# A minibinder against a Phycisphaerae methyltransferase

The surface covered by this binder lay on a class I SAM-dependent methyltransferase from Phycisphaerae. It consisted mostly of helices and neighbouring loops, mixing hydrophobic side chains with charged ones. All structures and outcomes here were predicted by computation, and none was tested experimentally.

Target sequence: MSKTEQSTPPPDRRAEYLSPYRDAVRQHGAGFRATLWGSREAQLLRFAVMCELVPFEGCSLLDVGCGHGDFAAYLHEAGVGFRSFIGIDAMGDMIEHAKERKLDRCRFHTADLLLDSSWLDTAEADWITLSGTLNTMDDTTAQRLVGLCFRAAQQGVVFNFLSDRADPKWLGKDLKPARRFNTVKWLDWALSLSPRVSFTQEYLDGHDATIVLRH

Starting binder, 72 residues: MMTYTERGYRAEAVYERVRKRGRLIPALVYRVFDPDGELIFVAEFLNRRSEPKIIQRTMRGFVRFFIREYAQ

The predicted pose of the binder on its target:
């Protein structure tokens, strides 16, 4: 007879964090999951989309606005065989957390490319990623940052943004301090830099869009 | 259908049709279940077909994300 334990384990914090999502899926099916999607789940999906669109295997990567290093962690967890990873963020406390992860082949630096872009000249990254980075910037600032990155990247840039062409169920959601981008204008702008552009917003009912801009 | 399991968390990836705005759309659908068998995450990639090795990599990334964020 196996060892007797308490008949049920105590409730854990997972149940508290996941309960609203579970309830919505039970009541409404997977189609309503997007209205309860937390920032962490959207972040995870954006990482998966970038990896689907770009073969990062063997590549040197620069992640702009890397925060706590979550994309680097995702790449390791998924088993993506990138050659090297550099993460930069303007907030030093974000960078300190990222460094504490001690992720192999990853380095992290406090930097703000809008203040000093000279660092990009030495990075020689194959791909530059901007995930969740642009949504609080106005168009002029965001386009300047993406343009700097595109010129520095050996192969291209991958970036995402909140689209103004979302399914109506998303359009009432309070996004502050983030905002939606004019998706047609942004695609037009990307095409002005290169004819080699990939675009999708078919992974979150148009709430989020990803552009790959290649040389 | 492909699957990946680690520490009781399980991901599934399946091609199925999903209903969007009254139409049935082909999709690659990922689902993640916790150790109690409860569905905790769904990602629907409309009109997407991916190579099996990329699907496996994605499922592993999803499962390990939830292990890192929620399991102790």
């Amino acid at each position: 007879m196996s060892k007797t334990e308490q008949s049920t384990p105590p409730p854990d914090r997972r149940a508290e964090y996941l309960s609203p999502y579970r309830d919505a899926v039970r009541q409404h099916g997977a189609g309503f999951r997007a209205t309860l999607w937390g920032s962490r789940e959207a972040q995870l999906l954006r990482f998966a989309v970038m990896c689907e669109l770009v073969p990062f295997e063997g590549c040197s990567l620069l992640d702009v606005g890397c925060g706590h290093g979550d994309f680097a962690a995702y790449l390791h967890e998924a088993g993506v065989g990138f050659r090297s990873f550099i993460g930069i963020d303007a907030m030093g406390d974000m960078i300190e957390h990222a460094k504490e992860r001690k992720l192999d082949r990853c380095r992290f630096h406090t930097a703000d490319l809008l203040l000093d872009s000279s660092w990009l000249d030495t990075a020689e990254a194959d791909w530059i990623t901007l995930s969740g980075t642009l949504n609080t910037m106005d168009d002029t600032t965001a386009q300047r940052l993406v343009g700097l990155c595109f010129r520095a990247a050996q192969q291209g840039v991958v970036f995402n943004f909140l689209s103004d062409r979302a399914d109506p169920k998303w359009l009432g959601k309070d996004l502050k301090p983030a905002r939606r981008f004019n998706t047609v204008k942004w695609l037009d702008w990307a095409l002005s830099l290169s004819p080699r552009v990939s675009f999708t917003q078919e992974y979150l009912d148009g709430h989020d869009a990803t552009i790959v801009l290649r040389h | 259908m492909m699957t990946y399991t680690e520490r009781g968390y399980r991901a599934e990836a399946v091609y199925e049709r999903v209903r969007k705005r009254g139409r049935l759309i082909p999709a690659l659908v990922y689902r993640v279940f916790d150790p109690d068998g409860e569905l905790i995450f769904v990602a629907e990639f409309l009109n997407r077909r991916s190579e099996p090795k990329i699907i496996q990599r994605t499922m592993r990334g999803f499962v390990r994300f939830f292990i890192r964020e929620y399991a102790q």

The binder met the target mainly through its fourth strand, the following loop and its helix. Each mutant was made from the best design so far and compared with it, and its swaps were discarded unless described as kept.

## Leu46Thr

With Leu46Thr in place, predicted binding rose, and the swap was kept. Binder Leu46, in the fourth strand, had made a backbone-to-backbone hydrogen bond with target Glu202. Threonine preserved it and added another hydrogen bond to that glutamate as the binder repositioned. Its hydroxyl, which leucine lacks, probably explained the gain.

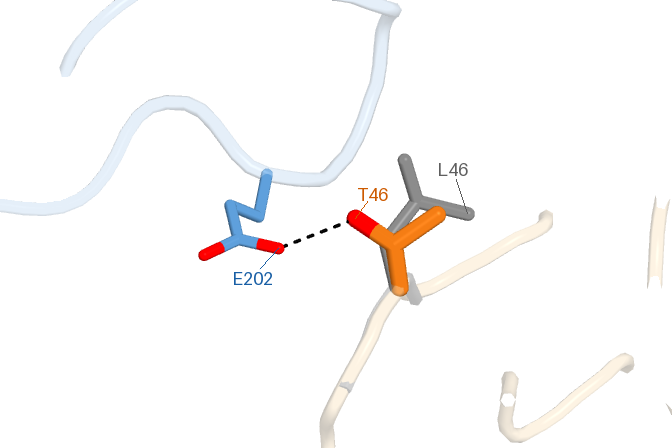
Leu46Thr beside target Glu202, with the old binder overlaid on the new pose, the old side chain gray, the new one orange and target residues blue. Throughout, dashed lines are the polar contacts of just the one model drawn; only those that persist from model to model count as bonds in the text.

## Leu39Met + Ala43Gly + Ser50Arg + Glu69Arg

These swaps appeared severely detrimental to binding. In the binder's helix, Glu69 had formed a salt bridge with target Arg40, and arginine put like charges together instead. Binder Arg50 gained a salt bridge with target Glu52, while Met39 and Gly43 changed little in contacts. Repulsion was a plausible cause, though untested alone.

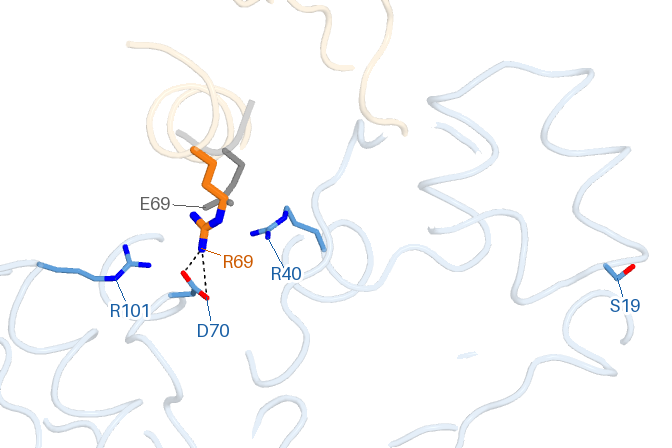
Glu69Arg with target Arg40, Asp70 and Arg101.

## Arg57Ile + Arg60Leu + Phe66Arg + Glu69Asp

Carrying these helix swaps, the modelled complex appeared far less stable than the best design so far, and the binder could not be placed reliably. Binder Arg57 had paired with target Glu57, and binder Arg57 and Arg60 had hydrogen-bonded to target backbone, which aliphatic side chains cannot do. Binder Phe66 had rested against target Leu44, and Asp69 shortened the partner of target Arg40. Any of these changes could have mattered.

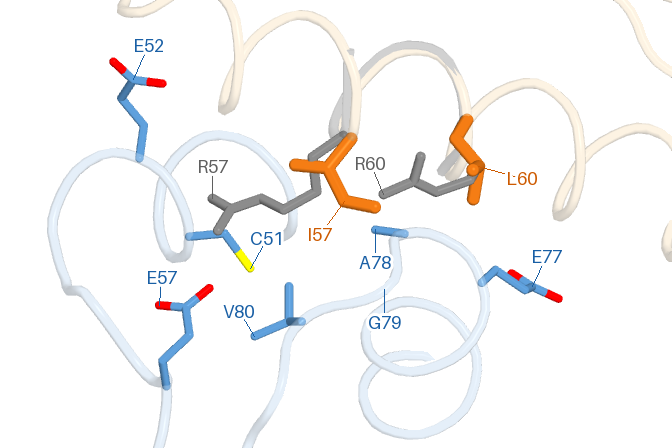
Arg57Ile and Arg60Leu overlaid on the earlier pose, near target Cys51, Glu57 and Ala78.

## Ile40Val

With Ile40Val in place, predicted binding stayed level. Isoleucine at this strand position had no persistent partner. The smaller valine met target Leu18 as the binder moved, without evident benefit.

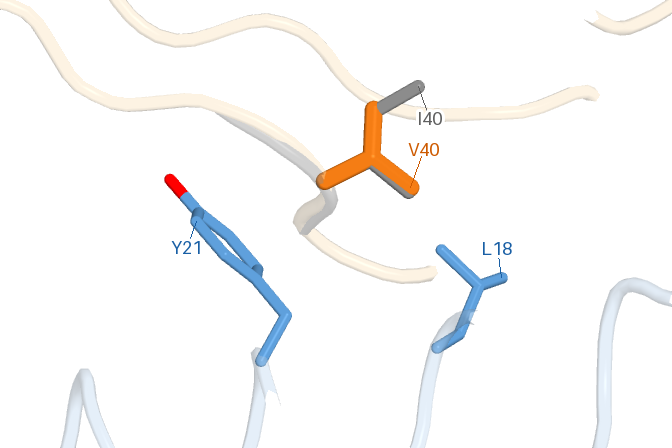
Ile40Val near target Leu18 and Tyr21, with the old binder overlaid on the new pose.

## Ile40Val + Arg64Asp + Phe66His + Ala71Gly

This combination appeared detrimental to binding in the model. Binder Asp64 lost arginine's hydrogen bond to the backbone of target Glu77 and brought an acid against that glutamate. Binder His66 only grazed target Leu44, where phenylalanine had packed. Binder Val40 and Gly71 made no lasting contacts, so suspicion fell on the helix swaps.

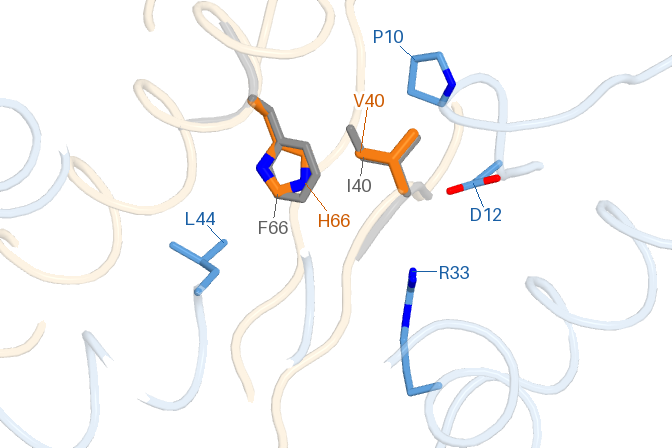
Ile40Val and Phe66His with target Arg33 and Leu44, the old binder overlaid on the new pose.

## Leu39Gln + Ala43Trp + Arg60Asp + Arg68Asn

Carrying these swaps, the predicted complex appeared much less stable. Binder Trp43 reached target Leu45, Ala48, Val49 and Tyr203, but binder Phe45 lost hold of target Leu45 and Val49, suggesting crowding. Binder Asp60 gave up the bond to target Ala78's backbone, and Asn68 traded salt bridges with target Asp70 and Glu77 for a hydrogen bond to the latter. Binder Gln39 found no partner.

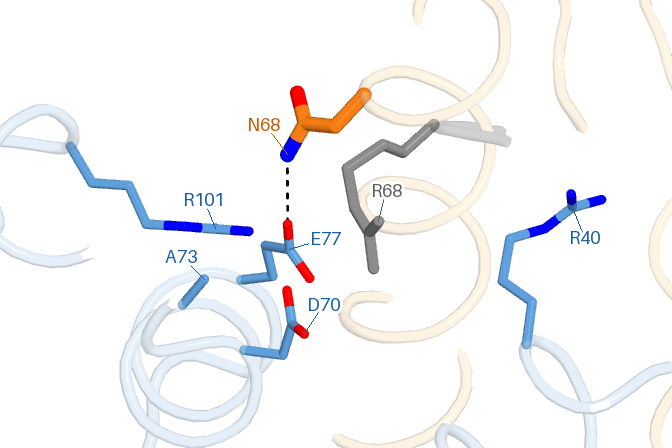
Arg68Asn with target Arg40, Asp70, Glu77 and Arg101.

## Leu39Phe + Asn47Phe + Phe62Tyr + Phe65Ala

With these swaps in place, predicted binding fell sharply. Binder Phe47, in a loop, lost asparagine's hydrogen bond to target Glu202. In the helix, Ala65 still touched target Leu44 but no longer target Arg40. Binder Tyr62 retained its contacts, and Phe39 reached target Val25. The lost bond and the missing ring were likely, but unseparated, costs.

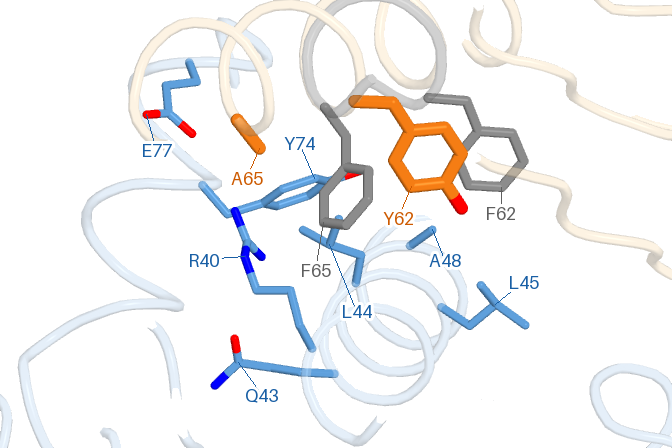
Phe62Tyr and Phe65Ala with target Arg40, Leu44 and Ala48.

## Leu39Lys + Ile40Glu + Glu44Asp + Arg48Glu

This set appeared detrimental to predicted binding. Binder Glu48, where arginine had been, lay against target Glu52, and binder Asp44 came near target Asp205. Both placed acid beside acid, a probable penalty. Binder Lys39 had no regular partner, and Glu40 merely brushed target Phe32.

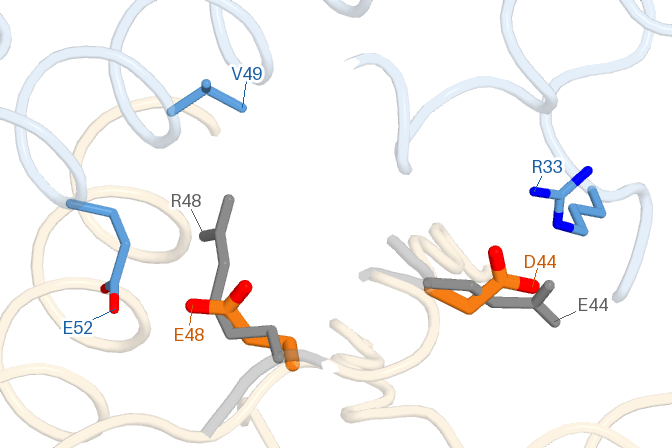
Glu44Asp and Arg48Glu with target Arg33, Val49 and Glu52.

## Glu44Met + Ser50Tyr + Ile54Lys + Ala71Trp

Carrying these swaps, the computed complex appeared far less stable, with no trustworthy placement of the binder. Binder Ser50 had hydrogen-bonded to target Glu52, and bulky tyrosine may not have fitted there. The other original residues had made little or no contact, leaving the cause unresolved.

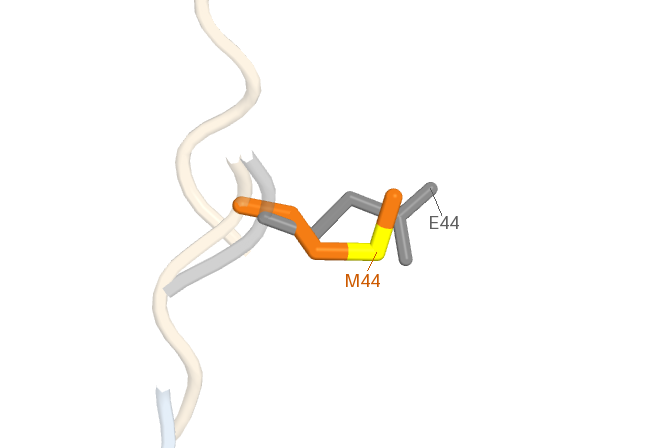
Glu44Met overlaid on the earlier pose, with no target residue close enough to draw.

## Gln72Lys

With Gln72Lys in place, predicted binding was essentially unchanged. Neither side chain at the binder's C-terminus engaged the target consistently, so the added charge apparently had nothing to pair with.

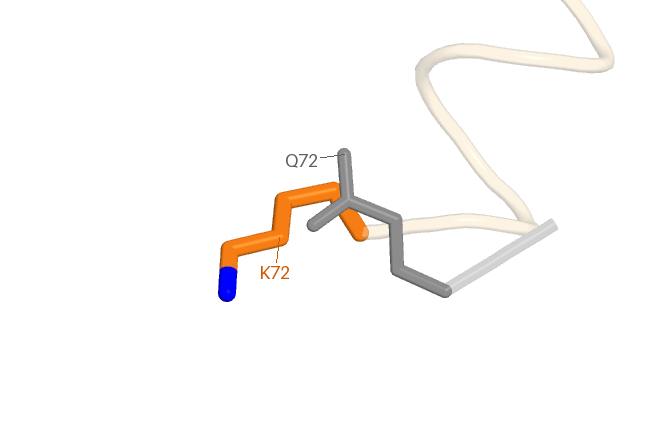
Gln72Lys, the old binder overlaid on the new pose, with no target residue close enough to draw.

## Arg48Tyr

Arg48Tyr appeared inconsequential for binding in the model. Tyrosine lay against target Glu52, as arginine had, and added a hydrogen bond to it. This loop position therefore seemed not to need a positive charge.

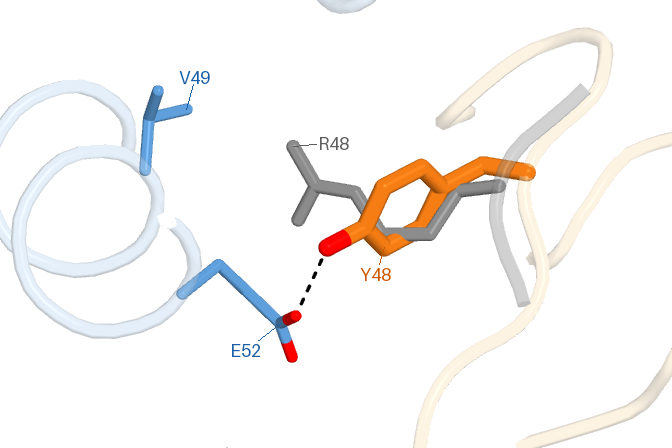
Arg48Tyr with target Val49 and Glu52.

## Leu39Trp + Glu44Trp + Gly61Tyr + Tyr70Glu

Carrying these swaps, the predicted complex appeared far less stable, and its arrangement was uncertain. Binder Gly61 had sat just against target Tyr74, Glu77 and Ala78, perhaps leaving no room for a ring. Binder Glu44 had skimmed target Glu202 and Tyr203, while Leu39 and Tyr70 had lacked firm contacts.

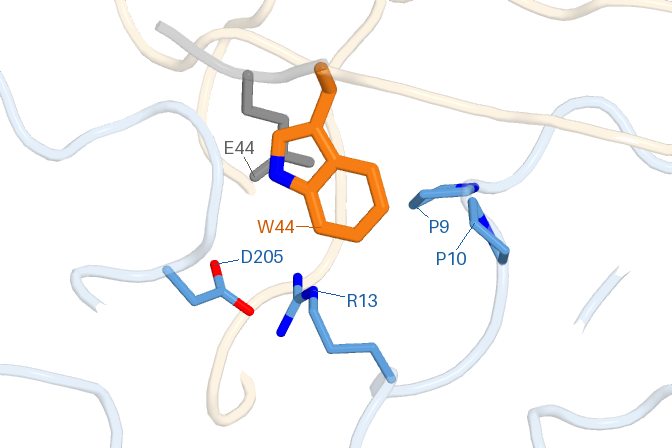
Glu44Trp with target Pro9, Pro10, Arg13 and Asp205.

## Tyr70Glu

With Tyr70Glu alone in place, predicted binding held level. Neither residue at this helix position had a regular target partner. This suggested that the previous mutant's loss had come from its bulky swaps.

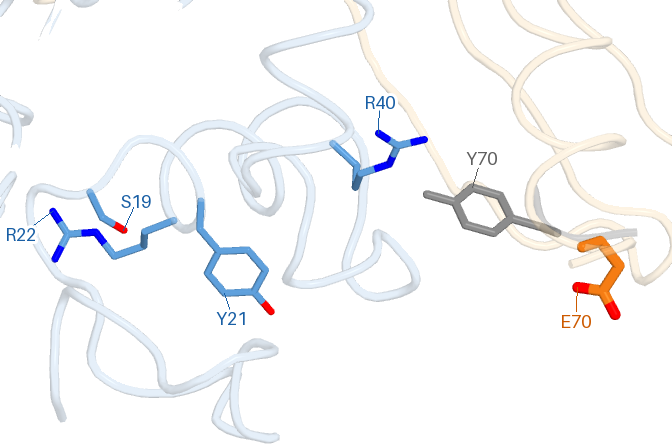
Tyr70Glu with target Tyr21, Arg22 and Arg40.

## Ile40Val + Phe45Leu + Arg48Phe + Arg57Gln

This combination appeared beneficial to predicted binding and was kept. Binder Gln57 replaced arginine's salt bridge to target Glu57 with a hydrogen bond, and bonded to the backbone of target Gly79 instead of Cys51. Binder Phe48 lay against both target Glu52 and Glu202. Binder Leu45 retained target Tyr203 but lost target Leu45 and Val49, while Val40 grazed target Leu18.

The binder also resettled, bringing its Ile54 against target Glu52 and its Arg60 to the backbone of target His76. Ile40Val had been neutral alone, and no individual swap could be credited.

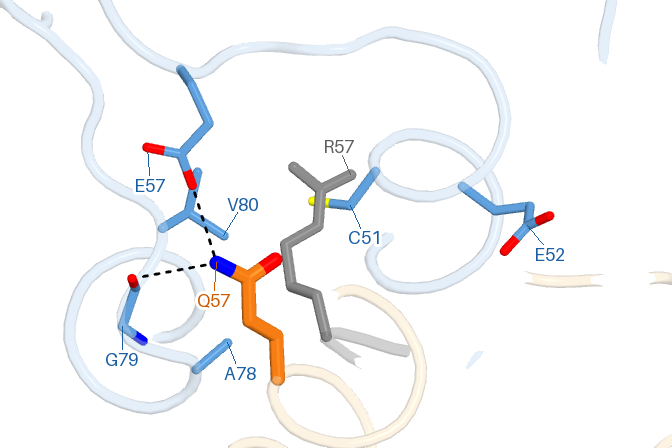
Arg57Gln with target Cys51, Glu57, Ala78 and Gly79.

## Asp34Asn + Ile54His + Gln57Met + Arg64Thr

Carrying these swaps, the modelled complex appeared less stable than the new best design so far. Binder Asn34 lost aspartate's salt bridge with target Arg14. Binder Met57 touched target Ala78 and Val80 but lacked glutamine's hydrogen bonds. Binder His54 loosened the contact with target Glu52, whereas Thr64 stayed against target Glu77. The lost polar bonds may have contributed.

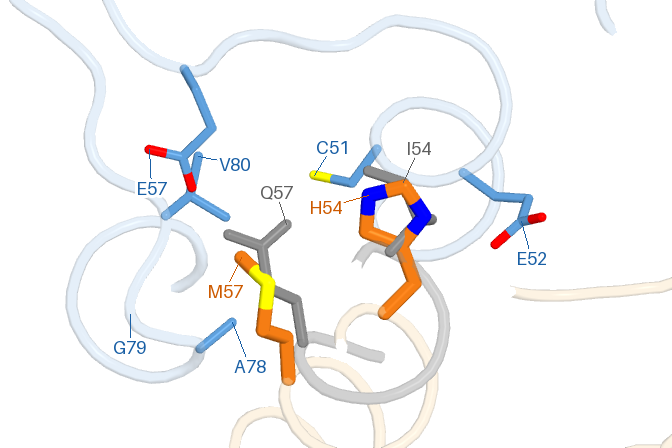
Gln57Met and Ile54His with target Glu52, Glu57, Ala78 and Val80.

## Val40Ala

With Val40Ala in place, predicted binding remained level. A faint contact with target Leu18 gave way to equally faint ones with target Trp37 and Glu41, consistent with a peripheral position.

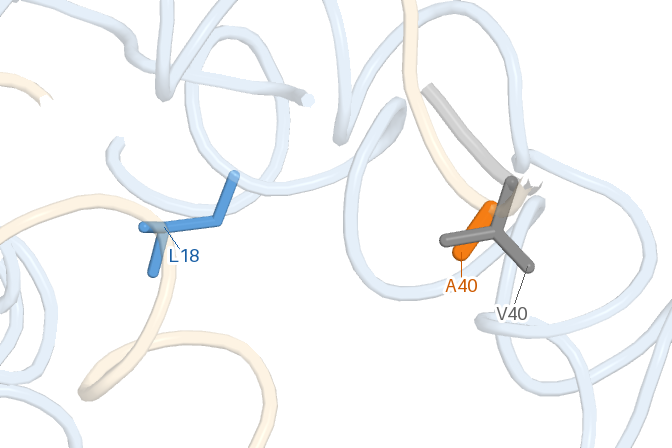
Val40Ala near target Leu18.

## What the predictions favored

The best design overall carried Ile40Val + Phe45Leu + Leu46Thr + Arg48Phe + Arg57Gln. It was predicted to bind far better than the start, with a confidently modelled interface.

Final binder: MMTYTERGYRAEAVYERVRKRGRLIPALVYRVFDPDGELVFVAELTNFRSEPKIIQQTMRGFVRFFIREYAQ

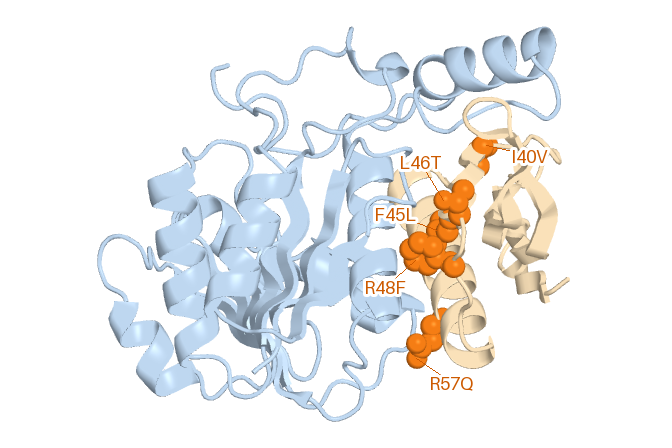
The final complex, with the target pale blue, the binder pale orange and side chains changed from the start as orange spheres.

The predictions favored hydrogen bonding to target Glu202 through binder Thr46 and Asn47, with threonine the only gain traced to a single swap. Other preferences were inferred from grouped swaps and final contacts. Binder Phe62 and Phe65 covered the hydrophobic patch around target Leu44, Leu45 met target Tyr203, and an aromatic ring at binder position 48 suited target Glu52. Binder position 57 favored a polar group reaching target Glu57. Binder Asp34 and Glu69 supplied acids for target Arg14 and Arg40, while binder Arg60 and Arg68 engaged the region of target Glu77.

The predictions argued against a base at binder position 69, acids at 48, 60 and 64, and large rings at 43 and 61, although each was tried only alongside other swaps. Small hydrophobic residues were interchangeable at binder position 40, and the C-terminus offered little to gain.